# Substitutions in a nanobody against a plant DUF538 protein

The starting design was a nanobody (VHH) that sat against strands and loops of its target, a DUF538 domain-containing protein from flowering plants (Mesangiospermae). All structures and effects on binding were computed rather than measured.

Starting design, numbered sequentially along the chain: DVQLVESGGGSVQAGGSLRLSCAASGKTSNIFAMGWFRQAPGKEREGVAAGSTFEPSTYYADSVKGRFTVSLDNAENTVYLQMNSLKPEDTALYYCAANSLPPGSTDYFETTVYWGQGTQVTVSS

Target: MSQQVIANHRENAEVYTDPVVCKQKSLELLKEINMPNGLLPLEDIVEVGRNPETGFVWLKQNKAKEHKFKKIGKLVWYDTEVTAFVEDRRMKKLTGVKSKEILIWVTLSDITISDPESKKISFGTPTGLSRSFPVSAFEEEEEEEKEEKEEEKK

The two are predicted to dock like this:
Amino acid sequence: MSQQVIANHRENAEVYTDPVVCKQKSLELLKEINMPNGLLPLEDIVEVGRNPETGFVWLKQNKAKEHKFKKIGKLVWYDTEVTAFVEDRRMKKLTGVKSKEILIWVTLSDITISDPESKKISFGTPTGLSRSFPVSAFEEEEEEEKEEKEEEKK
Amino acid sequence: DVQLVESGGGSVQAGGSLRLSCAASGKTSNIFAMGWFRQAPGKEREGVAAGSTFEPSTYYADSVKGRFTVSLDNAENTVYLQMNSLKPEDTALYYCAANSLPPGSTDYFETTVYWGQGTQVTVSS
Repeated sequence: MSQQVIANHRENAEVYTDPVVCKQKSLELLKEINMPNGLLPLEDIVEVGRNPETGFVWLKQNKAKEHKFKKIGKLVWYDTEVTAFVEDRRMKKLTGVKSKEILIWVTLSDITISDPESKKISFGTPTGLSRSFPVSAFEEEEEEEKEEKEEEKK
Repeated sequence: DVQLVESGGGSVQAGGSLRLSCAASGKTSNIFAMGWFRQAPGKEREGVAAGSTFEPSTYYADSVKGRFTVSLDNAENTVYLQMNSLKPEDTALYYCAANSLPPGSTDYFETTVYWGQGTQVTVSS
């Protein structure tokens, strides 16, 4: 299913396959669309693609990952292929992402920051249910800043 | 805002069956998941089974897969747990739980989980 959509948008896309570059490009994407840098905590990313004409993006990883956002106590599952159409402060038709509610995984299809001054990020389902969380729950410090701070203290 | 009432517990011999029910009342329109937890004396509470009110998503603990079936009746705001092939290890107080969104707004980021009082299931060997 996602392979066909990726194939349809691959022409004229920027595609990267080096793992270090893939991680960097995923972070650059989030910054460019004004999303928190910890929103896609994927590891072992083997491919990142972006079609600038359509806004379609995809991220491939070797194996699916569960991630706990400790500030809000939520588990989120990321499949081996995560895709979306991106706009400023929005990911639409999201695939490959689910959140855990009580004991079940619920499919997420939309991530939106409607008002950047509110500091809230919303996650929606295909059926229109949505939940909002503080943007800060999905932010991480840069690795280089942590290393510089530790060296200065020594 | 949501009250949960469990029923259907009781005593049964190993190999037997029981059906638990949990009816939700109050502000139930924003419930998106319902499920069952259990706690045996001296043990931690554990998740047993759960389902979604809006998609065919279910969860079962490994210890109950193939023996227990969760089902939801959205018109009645009721979740059921069909328990077959019961074992003495299934003996516990079974709690119903519901996860609900805040009424009228998506600006809340706190998880709201409502719990029932529990219904006892006892399986004799």

In CDR1, Phe32 lay against target Glu101, Leu129 and Arg131, and Ala33 against Ile102 and Ile104. Binder Phe37, Ala50 and Tyr59 gathered around target Leu103. In CDR2, Phe54 covered a largely nonpolar patch, while Glu55 and Ser57 hydrogen-bonded to the backbone of a target strand. CDR3 reached target Lys74, Ile102, Phe133 and Pro134. Each candidate was built on and compared with the working design, the best design up to that point.

1. N99S shortened a CDR3 asparagine that rested against target Ile102. When introduced into this binder, it had no appreciable effect on predicted binding and was not kept. The candidate could not be placed reliably on the target, so the serine's contacts were unknown.

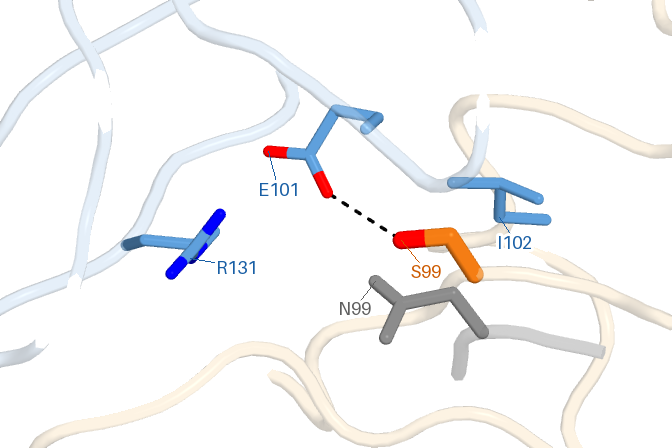
N99S is shown with the old side chain in gray, the new one in orange, and target Glu101, Ile102 and Arg131 in blue. The close-ups each come from a single predicted structure, whose polar contacts are dashed; the text follows the consensus of the predictions, so the two can differ.

2. D107Q put a longer, neutral amide in place of a CDR3 aspartate that grazed target Lys120 and Ser132. Predicted binding by this candidate trailed that of the working design. No dependable pose emerged, but the aspartate's negative charge may have been useful near Lys120.

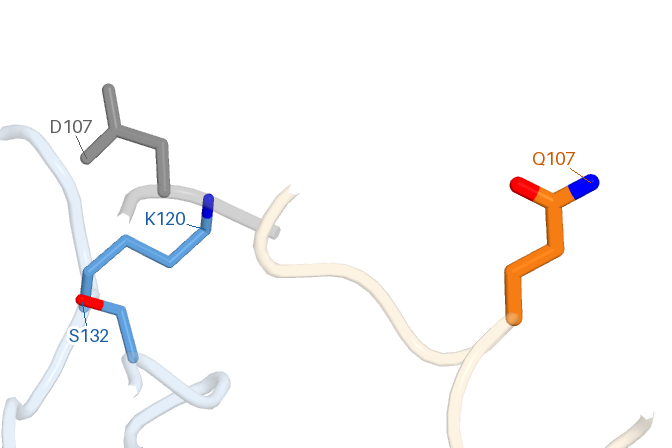
D107Q is laid onto the earlier design's pose, beside target Lys120 and Ser132.

3. E55Y replaced the CDR2 glutamate that hydrogen-bonded to both the backbone and side chain of target Thr107. If tested, it was expected to come out behind the working design. Its placement was uncertain. A rigid phenol ring probably could not reproduce the bonding geometry of a flexible carboxylate.

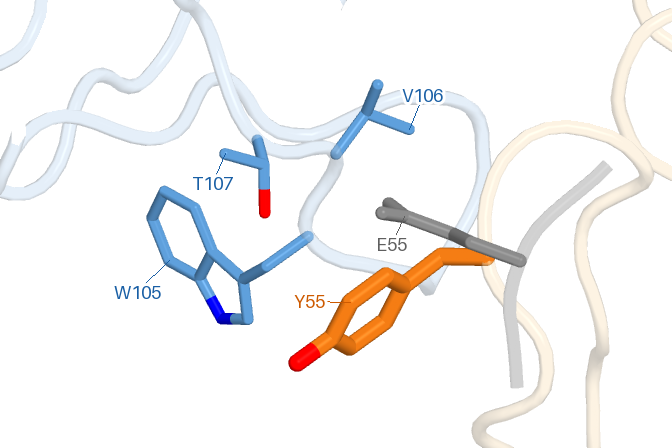
E55Y is superimposed on the earlier design's pose, with target Trp105, Val106 and Thr107.

4. D107N removed the charge, but kept the size, of the binder aspartate near target Lys120 and Ser132. The substitution impaired predicted binding and left the pose unresolved. Since amides of both lengths fell behind, the missing charge seemed a likelier cause than size.

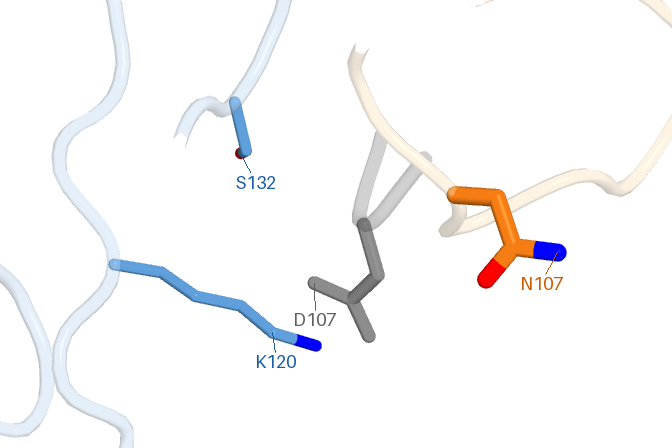
D107N appears alongside target Lys120 and Ser132.

5. S52M lengthened a CDR2 serine that lightly touched target Ile104. Modelled binding fell short of that of the working design, which remained the starting sequence. There was no trustworthy pose to inspect, although methionine may have needed more room than this site offered.

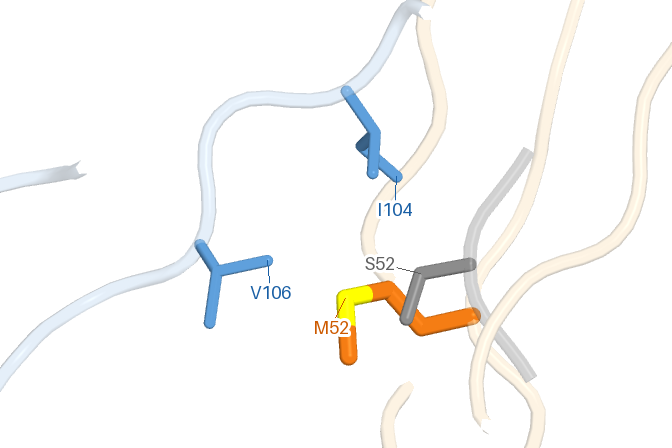
S52M is shown with target Ile104 and Val106.

6. T106S removed a methyl group from a CDR3 threonine that had no consistent contact with the target. This candidate was expected to come out far ahead in a test, and it became the working design. Ser106 made a hydrogen bond with target Lys120, and binder Asn30 gained one with target Arg131, both involving backbone atoms. Binder Glu55 also settled against target Val106 and Thr107. Gains across all the CDRs suggested that removing threonine's branch let CDR3 adjust and the whole nanobody seat more closely.

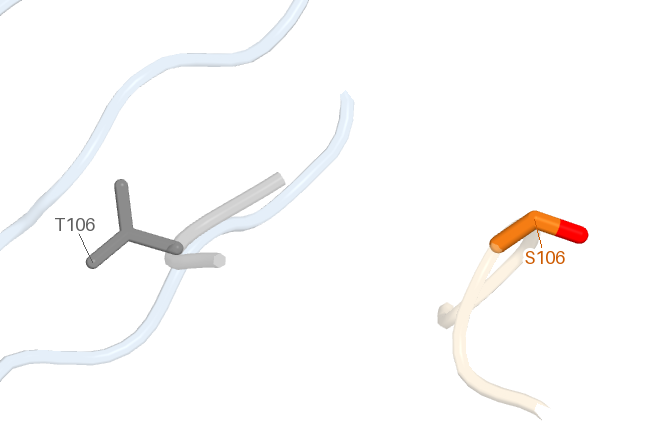
T106S is shown with the old binder laid onto the new pose and no target residue near enough to draw.

7. F109G removed a CDR3 aromatic ring that lay against target Pro134. In this binder the substitution improved predicted binding, and it was carried forward with T106S. The backbone of Gly109 hydrogen-bonded to the backbone of target Ser132. Glycine's small size and flexibility probably let the main chain approach the target, outweighing the lost ring contact.

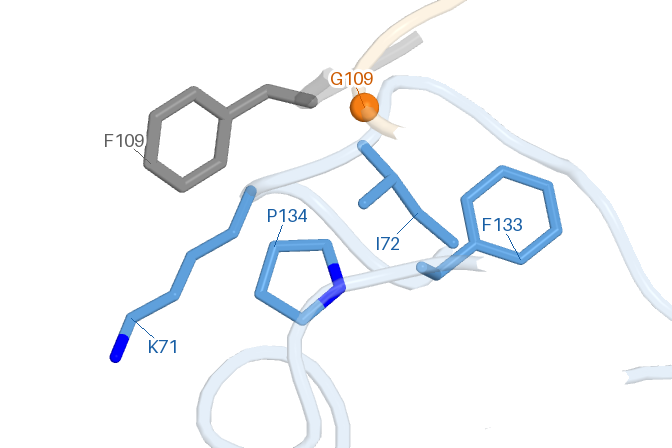
F109G is shown among target Lys71, Ile72, Phe133 and Pro134.

8. L101G stripped the side chain from a CDR3 leucine that made no lasting target contact. Computed binding resembled that of the working design, which stayed unchanged. Gly101 did not engage the target either, suggesting that the leucine had contributed little to the interface.

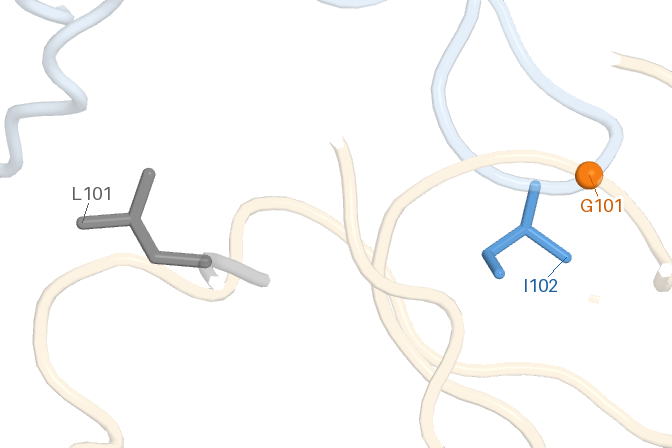
L101G is shown near target Ile102, with the old binder laid onto the new pose.

9. F32Y and G109P were made together. Binder Phe32 had touched target Glu101, Thr125, Leu129, Ser130 and Arg131, while Gly109 had bonded to the backbone of target Ser132. The prediction was that this pair would test far behind the working design. Tyr32 exchanged target Ser130 for Val106, and Pro109 leaned on target Phe133 without the backbone bond. Binder Leu101 now met target Arg131, but Asn30 and Asn99 lost their backbone hydrogen bonds to it. Proline's rigidity and lack of an amide hydrogen could have been responsible, as could tyrosine's added hydroxyl.

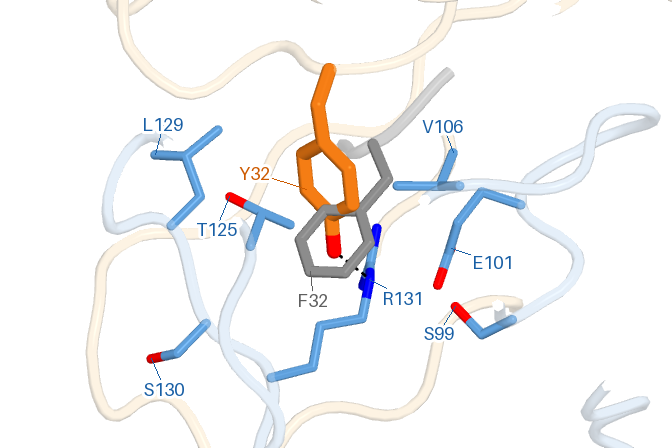
F32Y is shown with target Ser99, Glu101, Val106, Thr125, Leu129, Ser130 and Arg131.

10. P103G replaced a CDR3 proline that had no stable contact with the target. Introducing it weakened predicted binding. Gly103 only brushed target Ser132, binder Asn30 and Asn99 lost their backbone hydrogen bonds with target Arg131, and binder Glu110 left target Ile72. The proline had probably held the loop in a shape that supported those contacts.

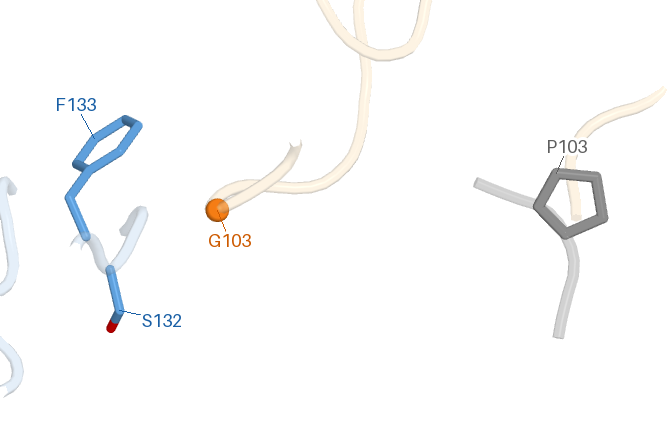
P103G is shown beside target Ser132 and Phe133, with the old binder laid onto the new pose.

11. F54W enlarged the CDR2 ring that covered target Val106, Thr125, Pro126, Thr127 and Leu129. Predicted binding lagged far behind that of the working design, and no reliable pose was found. The larger indole may not have fitted a patch that phenylalanine already filled.

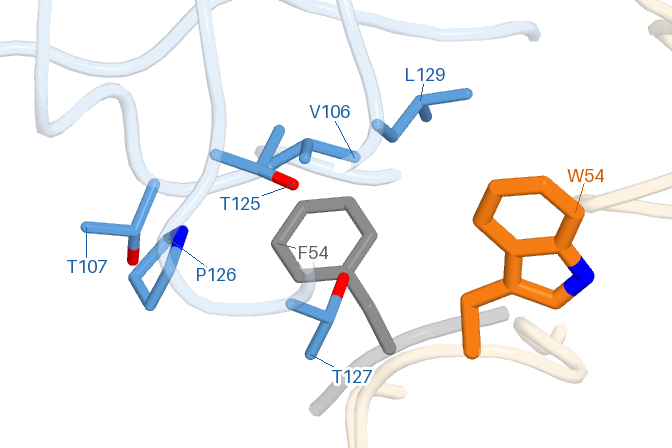
F54W appears with target Val106, Thr107, Thr125, Pro126, Thr127 and Leu129.

12. F32I and S57P altered CDR1 and CDR2 at once. Phe32 had lain against target Glu101, Thr125 and Leu129 through Arg131, and Ser57 had hydrogen-bonded to the backbone of target Trp105. If tested, the candidate was expected to finish far behind the working design. Its contacts could not be assigned. Isoleucine lacked the flat ring, and proline lacked the hydroxyl and constrained the backbone, so either might have caused the loss.

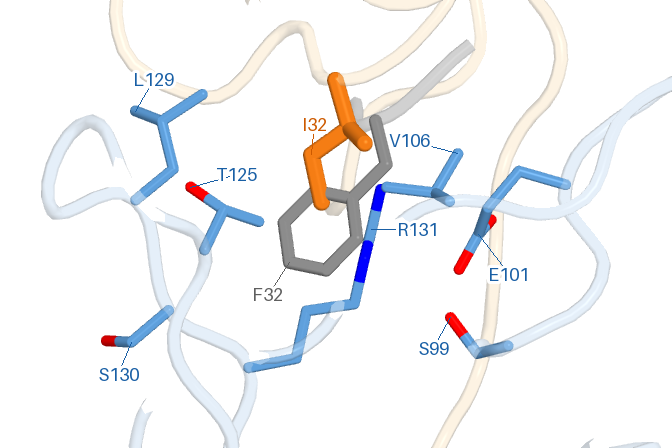
F32I is shown among target Ser99, Glu101, Val106, Thr125, Leu129, Ser130 and Arg131.

13. T111S trimmed a CDR3 threonine that by then rested on target Arg131. The substitution left predicted binding about the same and was not adopted. Ser111 kept that contact and hydrogen-bonded to target Lys74. The methyl group seemed dispensable, and the new bond may have done little more than replace bonds to water.

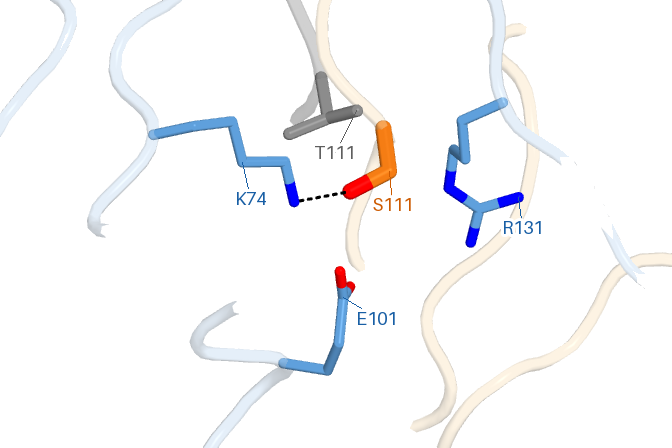
T111S is shown with target Lys74, Glu101 and Arg131.

14. F54I put a branched aliphatic side chain in place of the binder ring spanning target Val106, Thr125 through Thr127, and Leu129. Modelled binding fell far below that of the working design. Ile54 reached only Leu129, and the pose shifted. Binder Asn30 lost its bond with target Arg131, and Phe32 drew away from target Thr125 and Ser130. Hydrophobicity alone appeared insufficient, with the ring's shape probably helping to position CDR1 as well.

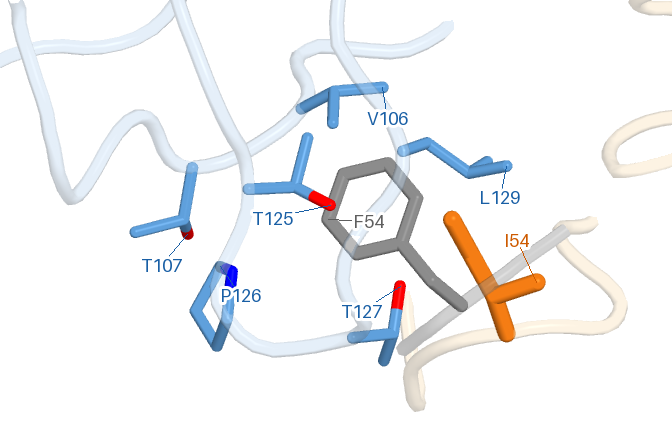
F54I is shown against target Val106, Thr107, Thr125, Pro126, Thr127 and Leu129.

15. F54N and Y108W made the same CDR2 position small and polar, and enlarged a CDR3 tyrosine that touched target Lys120, Phe133 and Pro134. In a test, this pair was predicted to come out far behind the working design. The pose was uncertain. The other substitutions at binder position 54 made loss of the phenyl ring a likely cause, but the effect of Y108W could not be separated.

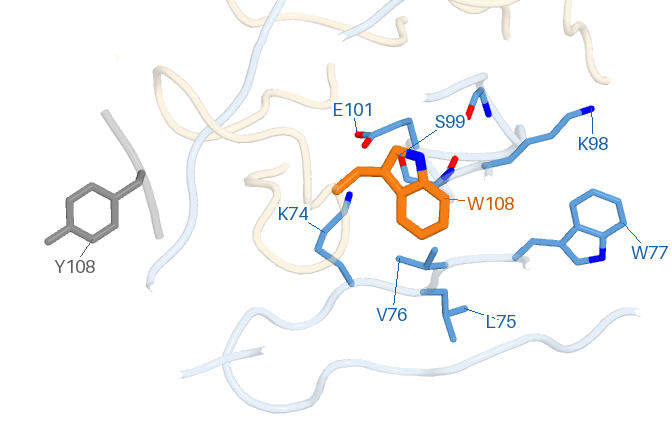
Y108W is laid onto the earlier design's pose, with target Lys74, Leu75, Val76, Trp77, Lys98, Ser99, Glu101 and Val106.

16. N99S and L101G were combined in CDR3. Asn99 had hydrogen-bonded to target Glu101, touched Ile102 and made a backbone hydrogen bond with Arg131, while binder Leu101 had no regular partner. Together the substitutions improved predicted binding, and both were kept. Ser99 hydrogen-bonded to target Glu101 and Arg131 and nestled against Glu101 and Ile102, while Gly101 skimmed target Ser130 and Arg131. Binder Asn30 lost its bond with Arg131, and Glu110 its contact with target Ile72. L101G alone had been neutral in this same design, so the serine appeared necessary for the gain. N99S alone had been tried only in the starting design, leaving open whether it needed room from Gly101 or help from the earlier CDR3 changes.

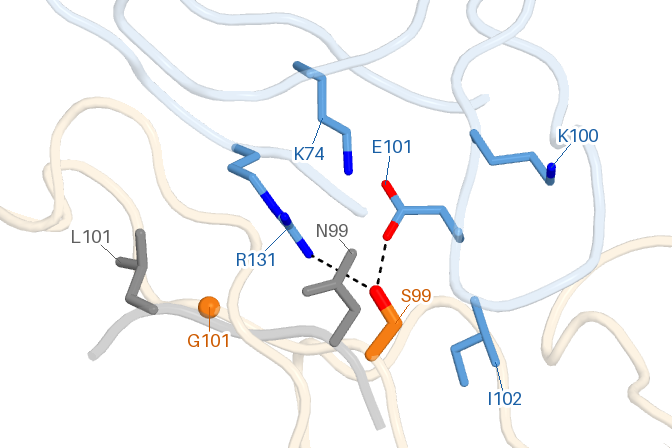
N99S and L101G are shown with target Lys74, Lys100, Glu101, Ile102 and Arg131.

17. S52W and S57R enlarged two CDR2 serines. Ser52 had made glancing contact with target Ile104 and Val106, and Ser57 had bonded to the backbone of target Trp105. Predicted binding trailed that of the working design by a wide margin, with no dependable pose. Crowding at position 52 would have agreed with the S52M result, although arginine might also have disrupted the short hydrogen bond at position 57.

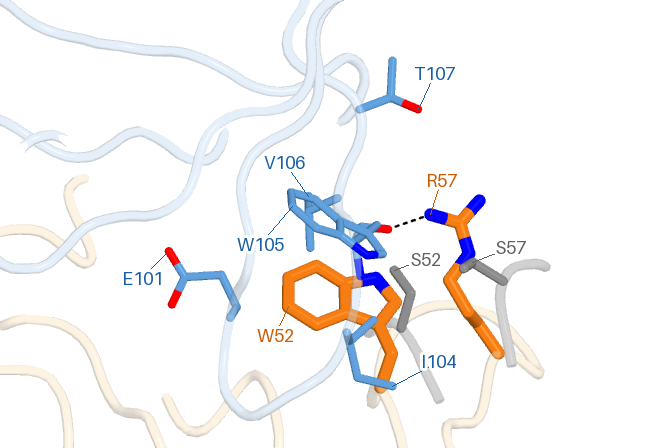
S52W and S57R are shown with target Glu101, Ile104, Trp105, Val106 and Thr107.

The best design overall was candidate 16, carrying N99S, L101G, T106S and F109G: DVQLVESGGGSVQAGGSLRLSCAASGKTSNIFAMGWFRQAPGKEREGVAAGSTFEPSTYYADSVKGRFTVSLDNAENTVYLQMNSLKPEDTALYYCAASSGPPGSSDYGETTVYWGQGTQVTVSS

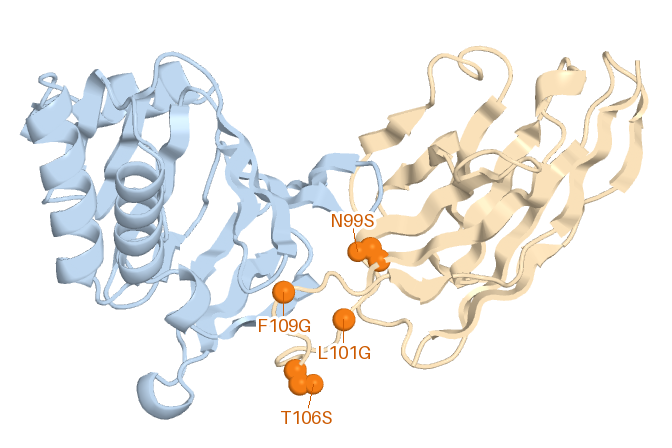
The whole final complex is shown with the target in pale blue, the binder in pale orange, and side chains that differ from the start as orange spheres.

This design was predicted to bind far better than the start, and its interface was modelled with confidence. In it, binder Asn30 hydrogen-bonded to the backbone of target Ser130, and the backbone partner of Gly109 had become target Lys71.

The predictions favored a binder anchored by phenylalanine at position 54, over target Val106, Thr125 through Thr127, and Leu129. Phe32 lay against target Glu101 and Leu129 through Arg131, although it was never varied alone. Binder Ala33, Phe37, Ala50 and Tyr59, all left untested, covered the hydrophobic stretch from target Ile102 to Ile104. Polar contacts came from binder Glu55 and Ser57 along target Trp105 to Thr107, and from Ser99, which bridged target Glu101 and Arg131.

In CDR3, the predictions favored small residues: serine at 106, glycine at 109, and serine at 99 together with glycine at 101. They also favored keeping a rigid proline at 103 and a negative charge at 107. They argued against bulk at binder position 52, tyrosine at 55, and any side chain tried in place of Phe54, whether larger, aliphatic or polar.